Scientist: The target is the HTH lysR-type domain-containing protein from Microbulbifer sp. A4B17.
Target sequence: MIPSDFQLGPLSAFVSPMRKLPFANLLVTFDAAARHLSFKEAAEELFITPSAVGHQVRALEKEHQTKLFVRLNRYLELTTIGKQYHRKIAGALQSLRRVTSELLDRS
Starting binder, a nanobody: QVQLVESGGGLVQAGGSLRLSCAASGFDISSYGMYWYRQAPGKEREWVAAISSGGSSTEYADSVKGRFTISRDNAKNTVYLQMNSLKPEDTAVYYCYVFAGEDYWGQGTQVTVSA

In silico complex, binder last:
Amino acid sequence: MIPSDFQLGPLSAFVSPMRKLPFANLLVTFDAAARHLSFKEAAEELFITPSAVGHQVRALEKEHQTKLFVRLNRYLELTTIGKQYHRKIAGALQSLRRVTSELLDRS
Amino acid sequence: QVQLVESGGGLVQAGGSLRLSCAASGFDISSYGMYWYRQAPGKEREWVAAISSGGSSTEYADSVKGRFTISRDNAKNTVYLQMNSLKPEDTAVYYCYVFAGEDYWGQGTQVTVSA
Repeated sequence: MIPSDFQLGPLSAFVSPMRKLPFANLLVTFDAAARHLSFKEAAEELFITPSAVGHQVRALEKEHQTKLFVRLNRYLELTTIGKQYHRKIAGALQSLRRVTSELLDRS
Repeated sequence: QVQLVESGGGLVQAGGSLRLSCAASGFDISSYGMYWYRQAPGKEREWVAAISSGGSSTEYADSVKGRFTISRDNAKNTVYLQMNSLKPEDTAVYYCYVFAGEDYWGQGTQVTVSA
């Protein structure tokens, strides 16, 4: 049963201290950008545009109110926080892929 | 398992050149940006150069810009550092590095530049 205060104020931004989970596509895009160190090359892997990669990374940074990358000219580098976050996200994505594969292979 | 092995270090006179190689095994470098770092005696390890997974972007520390060139051959799973116009202050152990879910460092290769 969902708590009644959760049901009564679902859109109150100031009620919950816990961060919302980002959309999975933002995390997948962040993972690719972090591995490639290039929005262009991440976009090639994901079959989307480099502009879309940049937008999704920026959306994730805005959601967390922190910079995950630093840009210098055409070079992309993870911040210290970005590396720490990517380490955890890479593991989480691996776990999700593993669980999904195990489900599909139960037959 | 992921392994990075550097080679090509040695003793060279100032003004000389060396080419370092970093052979990767246990993963495919074609999906990963790669780095070179160095550590001189008594100093902290410092970043030297970086290259994106496809090689479209490179960047260098100011102290080596114009003298060093990072490159990669993804078919050989290898990253290179061409070091020209070497100076005694370039003397250090040079490390190849990748972040592939974890931090992976090579064992390092010694570069010594004599005056």
Structures and outcomes here are all computed, with each edit's effect read from interface scores and not from experiment; residues are numbered sequentially along each chain.

First trial: S56R with E59I, both in CDR2. The binder's S56 hydrogen-bonds to the target's E41 through both backbone and side chain, and the binder's E59 packs against the target's Y75. Give a verdict on the pair: tighter, looser, or same binding?

Colleague: Same, by prediction, so the starting design remains the incumbent. R56 forms modelled salt bridges with the target's E41 and E44 but sits close to K40, another positive charge. I59 still packs on Y75, while the binder's Y97 loses its hydrogen bond to the target's K83. Gains and losses may roughly cancel.

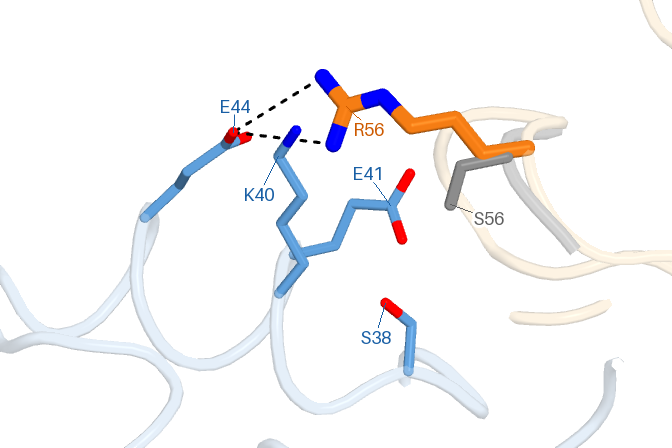
Close-up of S56R, with the old side chain in gray, the new one in orange and target residues S38, K40, E41 and E44 in blue. Dashes in these pictures mark polar contacts in a single prediction; the description keeps to bonds found in a majority of the models.

Scientist: Next trial, F99W in CDR3. F99 lies against the target's L78, K83, H86 and R87. Would you expect this edit to destabilise the binder–target complex?

Colleague: No, the complex is predicted to be far more stable, and W99 joins the incumbent. The tryptophan keeps the packing on L78, K83 and H86 and adds a hydrogen bond to H86. A likely reason is that tryptophan is a large aromatic that can also hydrogen-bond, which phenylalanine's side chain cannot. The binder's E59 also now packs on the target's R74.

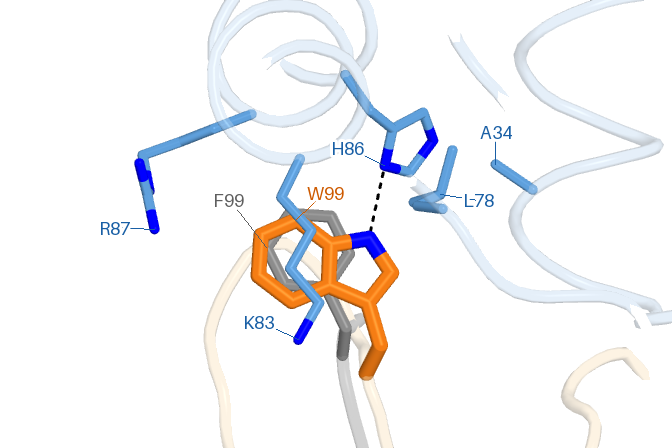
Close-up of F99W with target residues A34, L78, K83, H86 and R87.

Scientist: Now S53R, in CDR2. S53 is busy: its backbone pairs with the backbone of the target's H36 and also bonds to E41, while its side chain hydrogen-bonds to both residues and packs on H36. Is the S53R variant worth synthesizing if my goal is tighter binding?

Colleague: No, it is predicted to bind far worse, and the incumbent stands. The model can't place R53 with any confidence, so there are no new contacts to read. My inference is size: a long arginine may not fit where a small serine sits so close to the target.

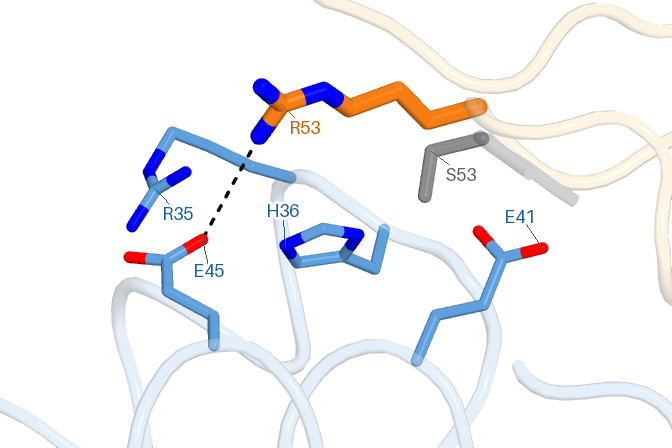
Close-up of S53R with target residues R35, H36, E41 and E45.

Scientist: Next, Y32N in CDR1 together with I51Y in CDR2. Y32 packs on the target's R35; I51 makes only faint contact with the target's L37. I would like to ask, if you don't mind, whether this pair is bad news for the binding of the binder.

Colleague: Yes, bad news: binding is predicted to be worse, and neither edit is kept. N32 only grazes R35, and Y51 finds no lasting partner on the target. Losing the aromatic packing at 32 probably hurts, but the trial can't separate the two edits.

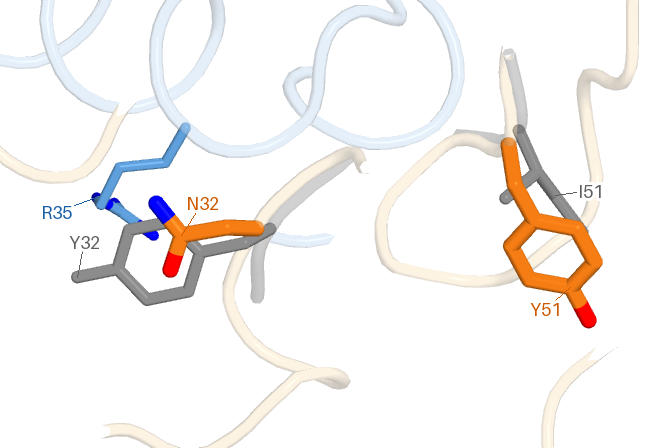
Close-up of Y32N and I51Y with target residue R35.

Scientist: This trial pairs E59K with W99F. In the incumbent, E59 packs on the target's R74 and Y75, and W99 has its packing on L78, K83 and H86 plus the hydrogen bond to H86. Any binding penalty?

Colleague: Yes, a penalty: the prediction is worse binding, so E59 and W99 stay. K59 keeps Y75 but drops R74, a residue with its own positive charge. F99 keeps the packing but not the hydrogen bond, and the backbone of the binder's G101 loses its bond to the target's R87. Since F99W alone was a large predicted gain, undoing it plausibly accounts for some of the loss; the share due to K59 is unknown.

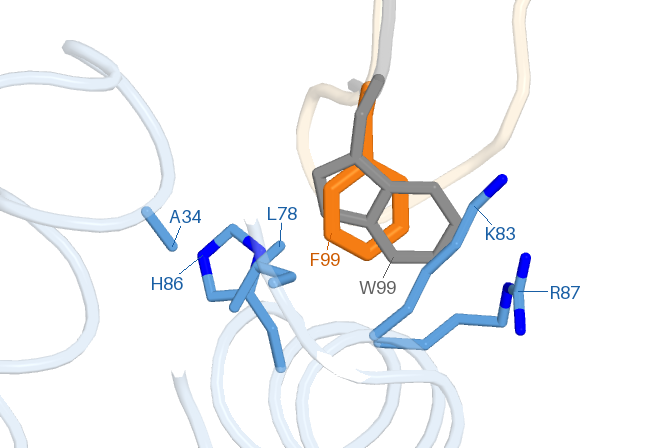
Close-up of W99F with target residues A34, L78, K83, H86 and R87.

Scientist: Then S53K with W99D. Serine 53 still has its bonds to the target's H36 and E41, and W99 its contacts with L78, K83 and H86. Tighter, looser, or the same?

Colleague: Looser, and by a wide margin in the prediction; the incumbent is unchanged. Neither new side chain is confidently placed. Aspartate lacks the aromatic surface of tryptophan, and lysine, like arginine, is much bulkier than serine. Either could be responsible.

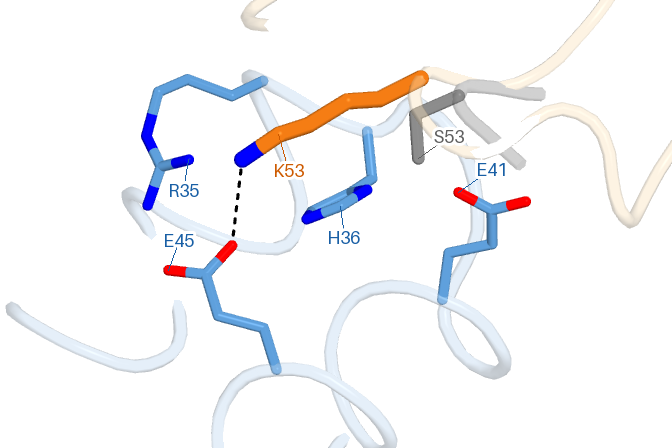
Close-up of S53K with target residues R35, H36, E41 and E45.

Scientist: Two CDR3 edits now, Y97D and W99Q. Y97 hydrogen-bonds to the target's K83, and W99 has the contacts we've covered. Would you expect the pair to destabilise the complex?

Colleague: Yes, the complex is predicted to be much less stable, and both edits are dropped. D97 scarcely meets K83. Q99 packs on K83 and bonds to its backbone, but no longer reaches L78 or H86. Elsewhere the binder's Y35 and W47 come to pack on the target's E77, and Y35 and A50 leave Y75. Glutamine probably can't replace the broad aromatic surface, though D97 may contribute to the loss.

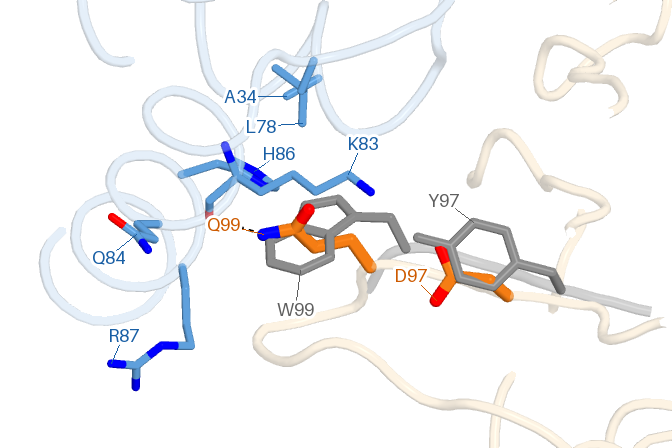
Close-up of W99Q and Y97D with target residues A34, L78, K83, Q84, H86 and R87.

Scientist: Next, G54S in CDR2 with W99T in CDR3. The backbone of G54 hydrogen-bonds to the target's E41, and W99 is as before. Is this one worth synthesizing for tighter binding?

Colleague: No, it is predicted to bind far worse, and the incumbent stays. Neither S54 nor T99 gets a confident placement. Threonine is much smaller than tryptophan and not aromatic, which may be the main problem, but G54S was never tested apart from it.

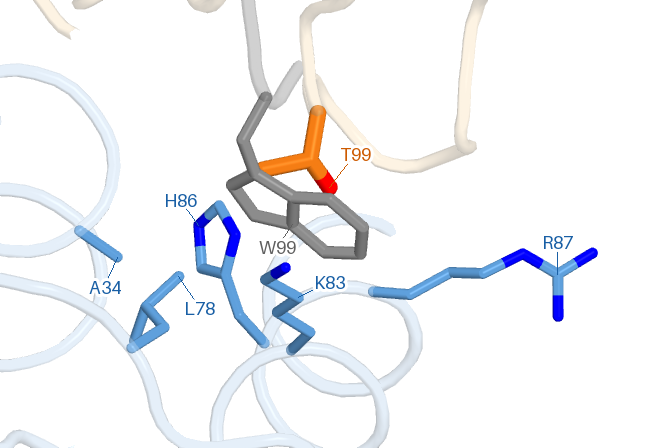
Close-up of W99T with target residues A34, L78, K83, H86 and R87.

Scientist: A single edit: E59Y. E59 packs on the target's R74 and Y75. Is it bad news for binding?

Colleague: Neither good nor bad: predicted binding is about the same, so E59 is retained. Y59 packs on the same two target residues, which fits an unchanged result.

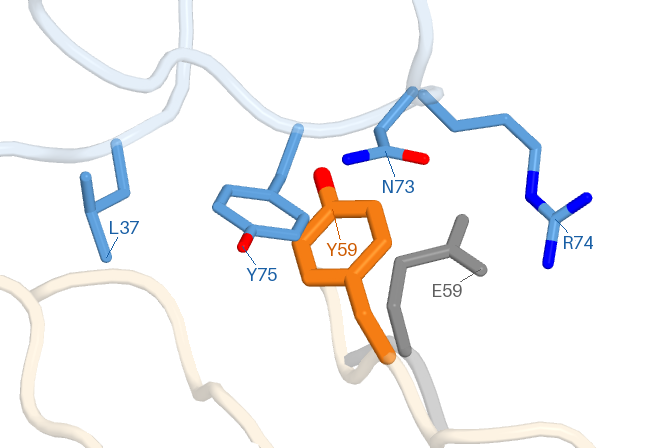
Close-up of E59Y with target residues L37, N73, R74 and Y75.

Scientist: Two CDR1 edits next, S31T and Y35H. S31 has only slight contact with the target's R35, H36 and E45, while the binder's Y35 packs on the target's L37 and Y75. Any penalty from these?

Colleague: None; together they're a predicted bonus, and both are carried forward. T31 now packs on the target's H36, perhaps helped by its extra methyl group. The binder's H35 gives up the packing for a hydrogen bond to the target's E77. S57 gains a bond to the backbone of R74, while E59 no longer packs on R74. Which edit matters more can't be told.

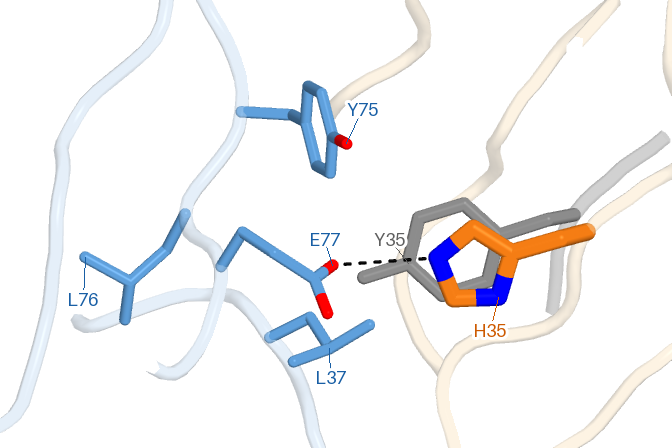
Close-up of Y35H with target residues L37, Y75, L76 and E77.

Scientist: From that incumbent, T31K with W99T. T31 packs on the target's H36; W99 packs on L78, K83, H86 and R87 and hydrogen-bonds to H86. Your verdict?

Colleague: Much looser, according to the prediction, so T31 and W99 remain. K31 only skims the target's R35 and H36, and T99 holds no stable contact. Loss of the large aromatic is again a likely contributor, with K31's part unresolved.

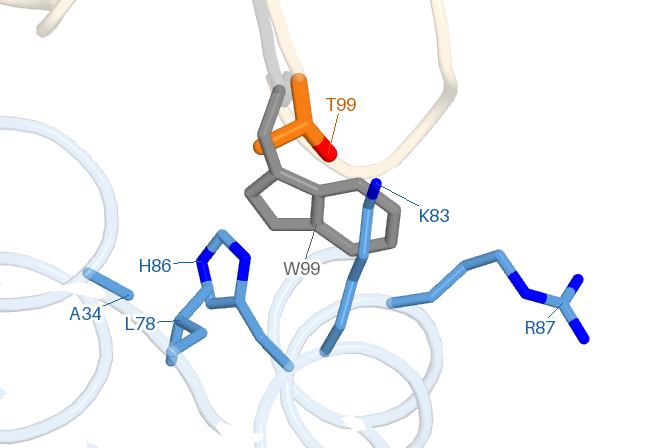
Close-up of W99T with target residues A34, L78, K83, H86 and R87.

Scientist: Now S52L, alone, in CDR2. S52 hydrogen-bonds to the target's E41. Would this destabilise the complex?

Colleague: Yes, severely, the model predicts, and S52 stays. L52 has no reliable placement. A likely reason is that leucine is bulkier and its greasy side chain can't hydrogen-bond to the charged E41.

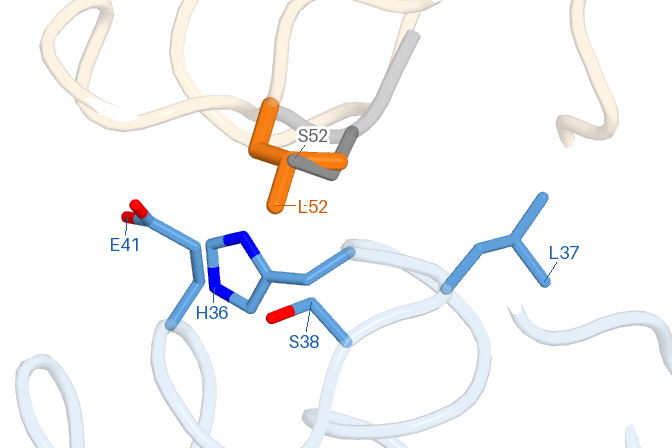
Close-up of S52L with target residues H36, L37, S38 and E41.

Scientist: Next, two neighbouring prolines in CDR2: A50P and I51P. A50 packs on the target's Y75; I51 has no lasting contact. Worth synthesizing?

Colleague: Yes, likely worth it: binding is predicted to be better, and both prolines enter the incumbent. The modelled pose shifts. P51 packs on the target's E41, while P50 touches nothing steadily. The backbone of T31 now bonds to the target's R35 and H36, and the binder's H35 swaps E77 for the backbone of H36. S53 loses its backbone pairing with H36. Proline's rigidity may help hold the loop, but the contacts don't settle that.

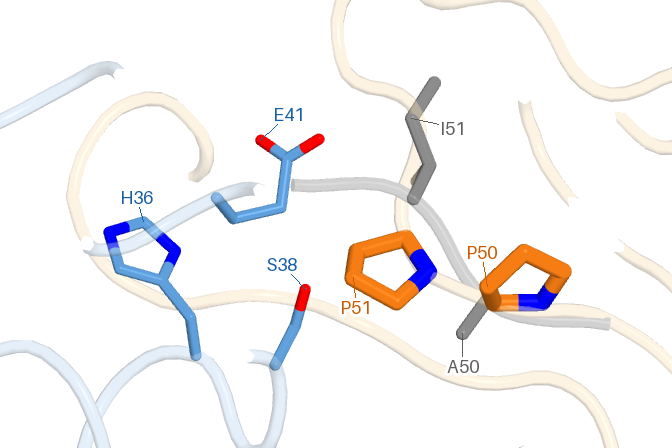
Close-up of I51P and A50P, the old binder laid onto the new pose, with target residues H36, S38 and E41.

Scientist: S30N in CDR1, then. S30 just brushes the target's H36. Is that edit bad news?

Colleague: No, and not good news either: predicted binding is about the same, and S30 is kept. N30 brushes H36 just as lightly. T31 picks up packing on the target's R35 and W99 loses some on L37, small changes that may offset.

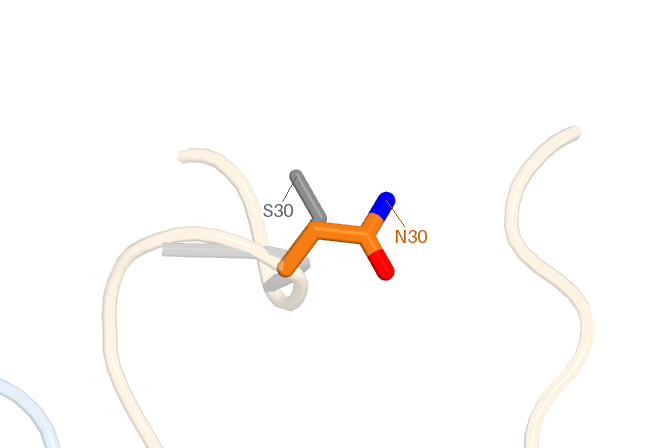
Close-up of S30N, with no target residue close enough to be drawn.

Scientist: Another pair: S53T in CDR2 and E102K in CDR3. In the shifted pose S53 keeps a hydrogen bond to the target's E41, and E102 forms a salt bridge with the target's R87. Any penalty?

Colleague: None predicted, and no bonus; the incumbent holds. T53 makes only marginal contact with the target's K40, and K102 has no steady partner. The backbone of the binder's Y60 gains a hydrogen bond to R74, but the contacts don't really explain why losing the salt bridge costs so little.

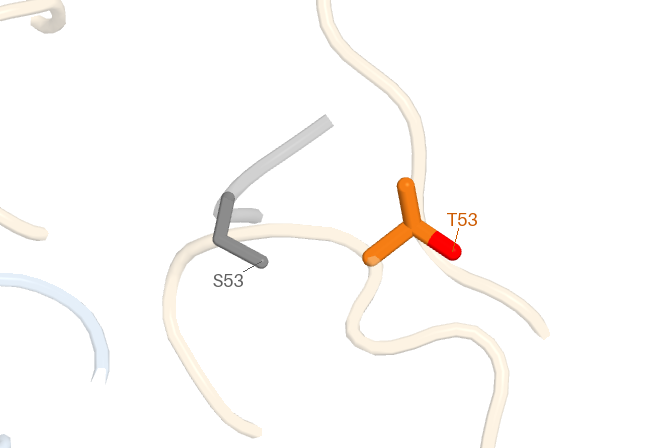
Close-up of S53T, the old binder laid onto the new pose, with no target residue close enough to be drawn.

Scientist: And S53P with G101N? S53 bonds to the target's E41, and the backbone of G101 bonds to R87.

Colleague: Same binding, the model suggests, so neither is adopted. P53 has no steady contact, but N101 keeps the backbone bond to R87. That retained bond fits a neutral result at 101; the contacts don't show why losing the one at 53 is tolerated.

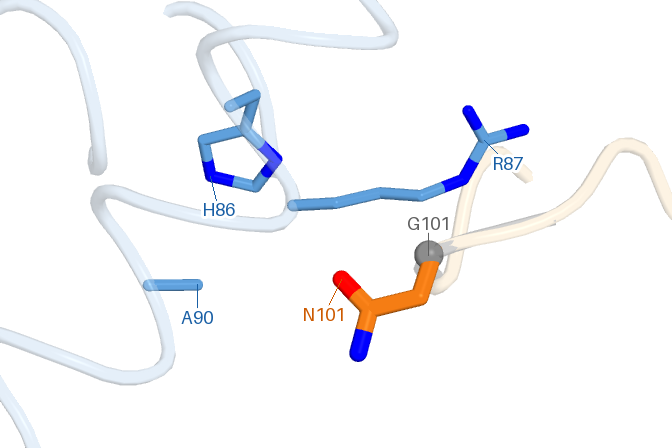
Close-up of G101N with target residues H86, R87 and A90.

Scientist: Which design finishes as the best?

Colleague: The one carrying F99W, S31T, Y35H, A50P and I51P, predicted to bind far better than the starting design.
Final sequence: QVQLVESGGGLVQAGGSLRLSCAASGFDISTYGMHWYRQAPGKEREWVAPPSSGGSSTEYADSVKGRFTISRDNAKNTVYLQMNSLKPEDTAVYYCYVWAGEDYWGQGTQVTVSA

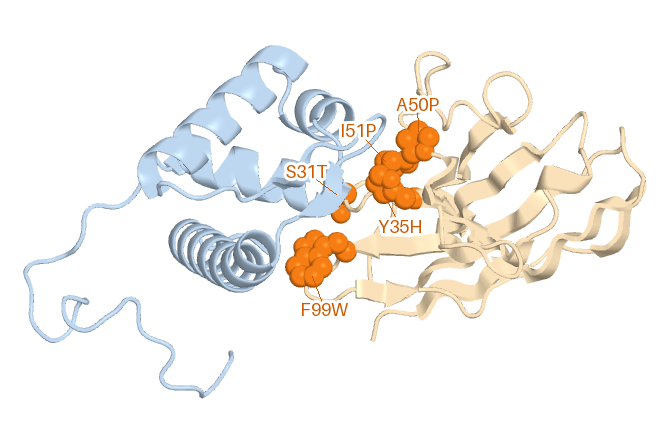
The whole final complex, target in pale blue and binder in pale orange, with the side chains that differ from the start as orange spheres.

Scientist: So what does this target want from a binder?

Colleague: Above all, the predictions favor a large aromatic at 99, set against the target's L37, L78, K83 and R87 and bonded to H86. Tryptophan beats phenylalanine there. Aspartate, glutamine and threonine all came with second edits, but every such trial was far worse.

In CDR1, they favor threonine at 31 and histidine at 35 as a pair, beside the target's R35 and H36. Y32 packs on R35 and looks worth keeping, though its one replacement came with I51Y.

Scientist: And CDR2?

Colleague: Near the target's E41, the predictions favor a small polar residue at 52 and something compact at 53. Leucine at 52 and arginine at 53 are each far worse alone. Threonine and proline at 53 are tolerated, though only in the shifted pose and alongside other edits. The prolines at 50 and 51 help as a pair.

Scientist: What about charge?

Colleague: The target's K83, R87 and R74 suit acids, and D103, E102 and D62 form modelled salt bridges with them. E102 may be dispensable, since E102K came through unchanged alongside S53T. Positions 30, 56, 59 and 101 look permissive to the neutral edits tried, with lysine at 59 in doubt. What to avoid, then, is a small or non-aromatic residue at 99, bulk at 53 and a greasy side chain at 52.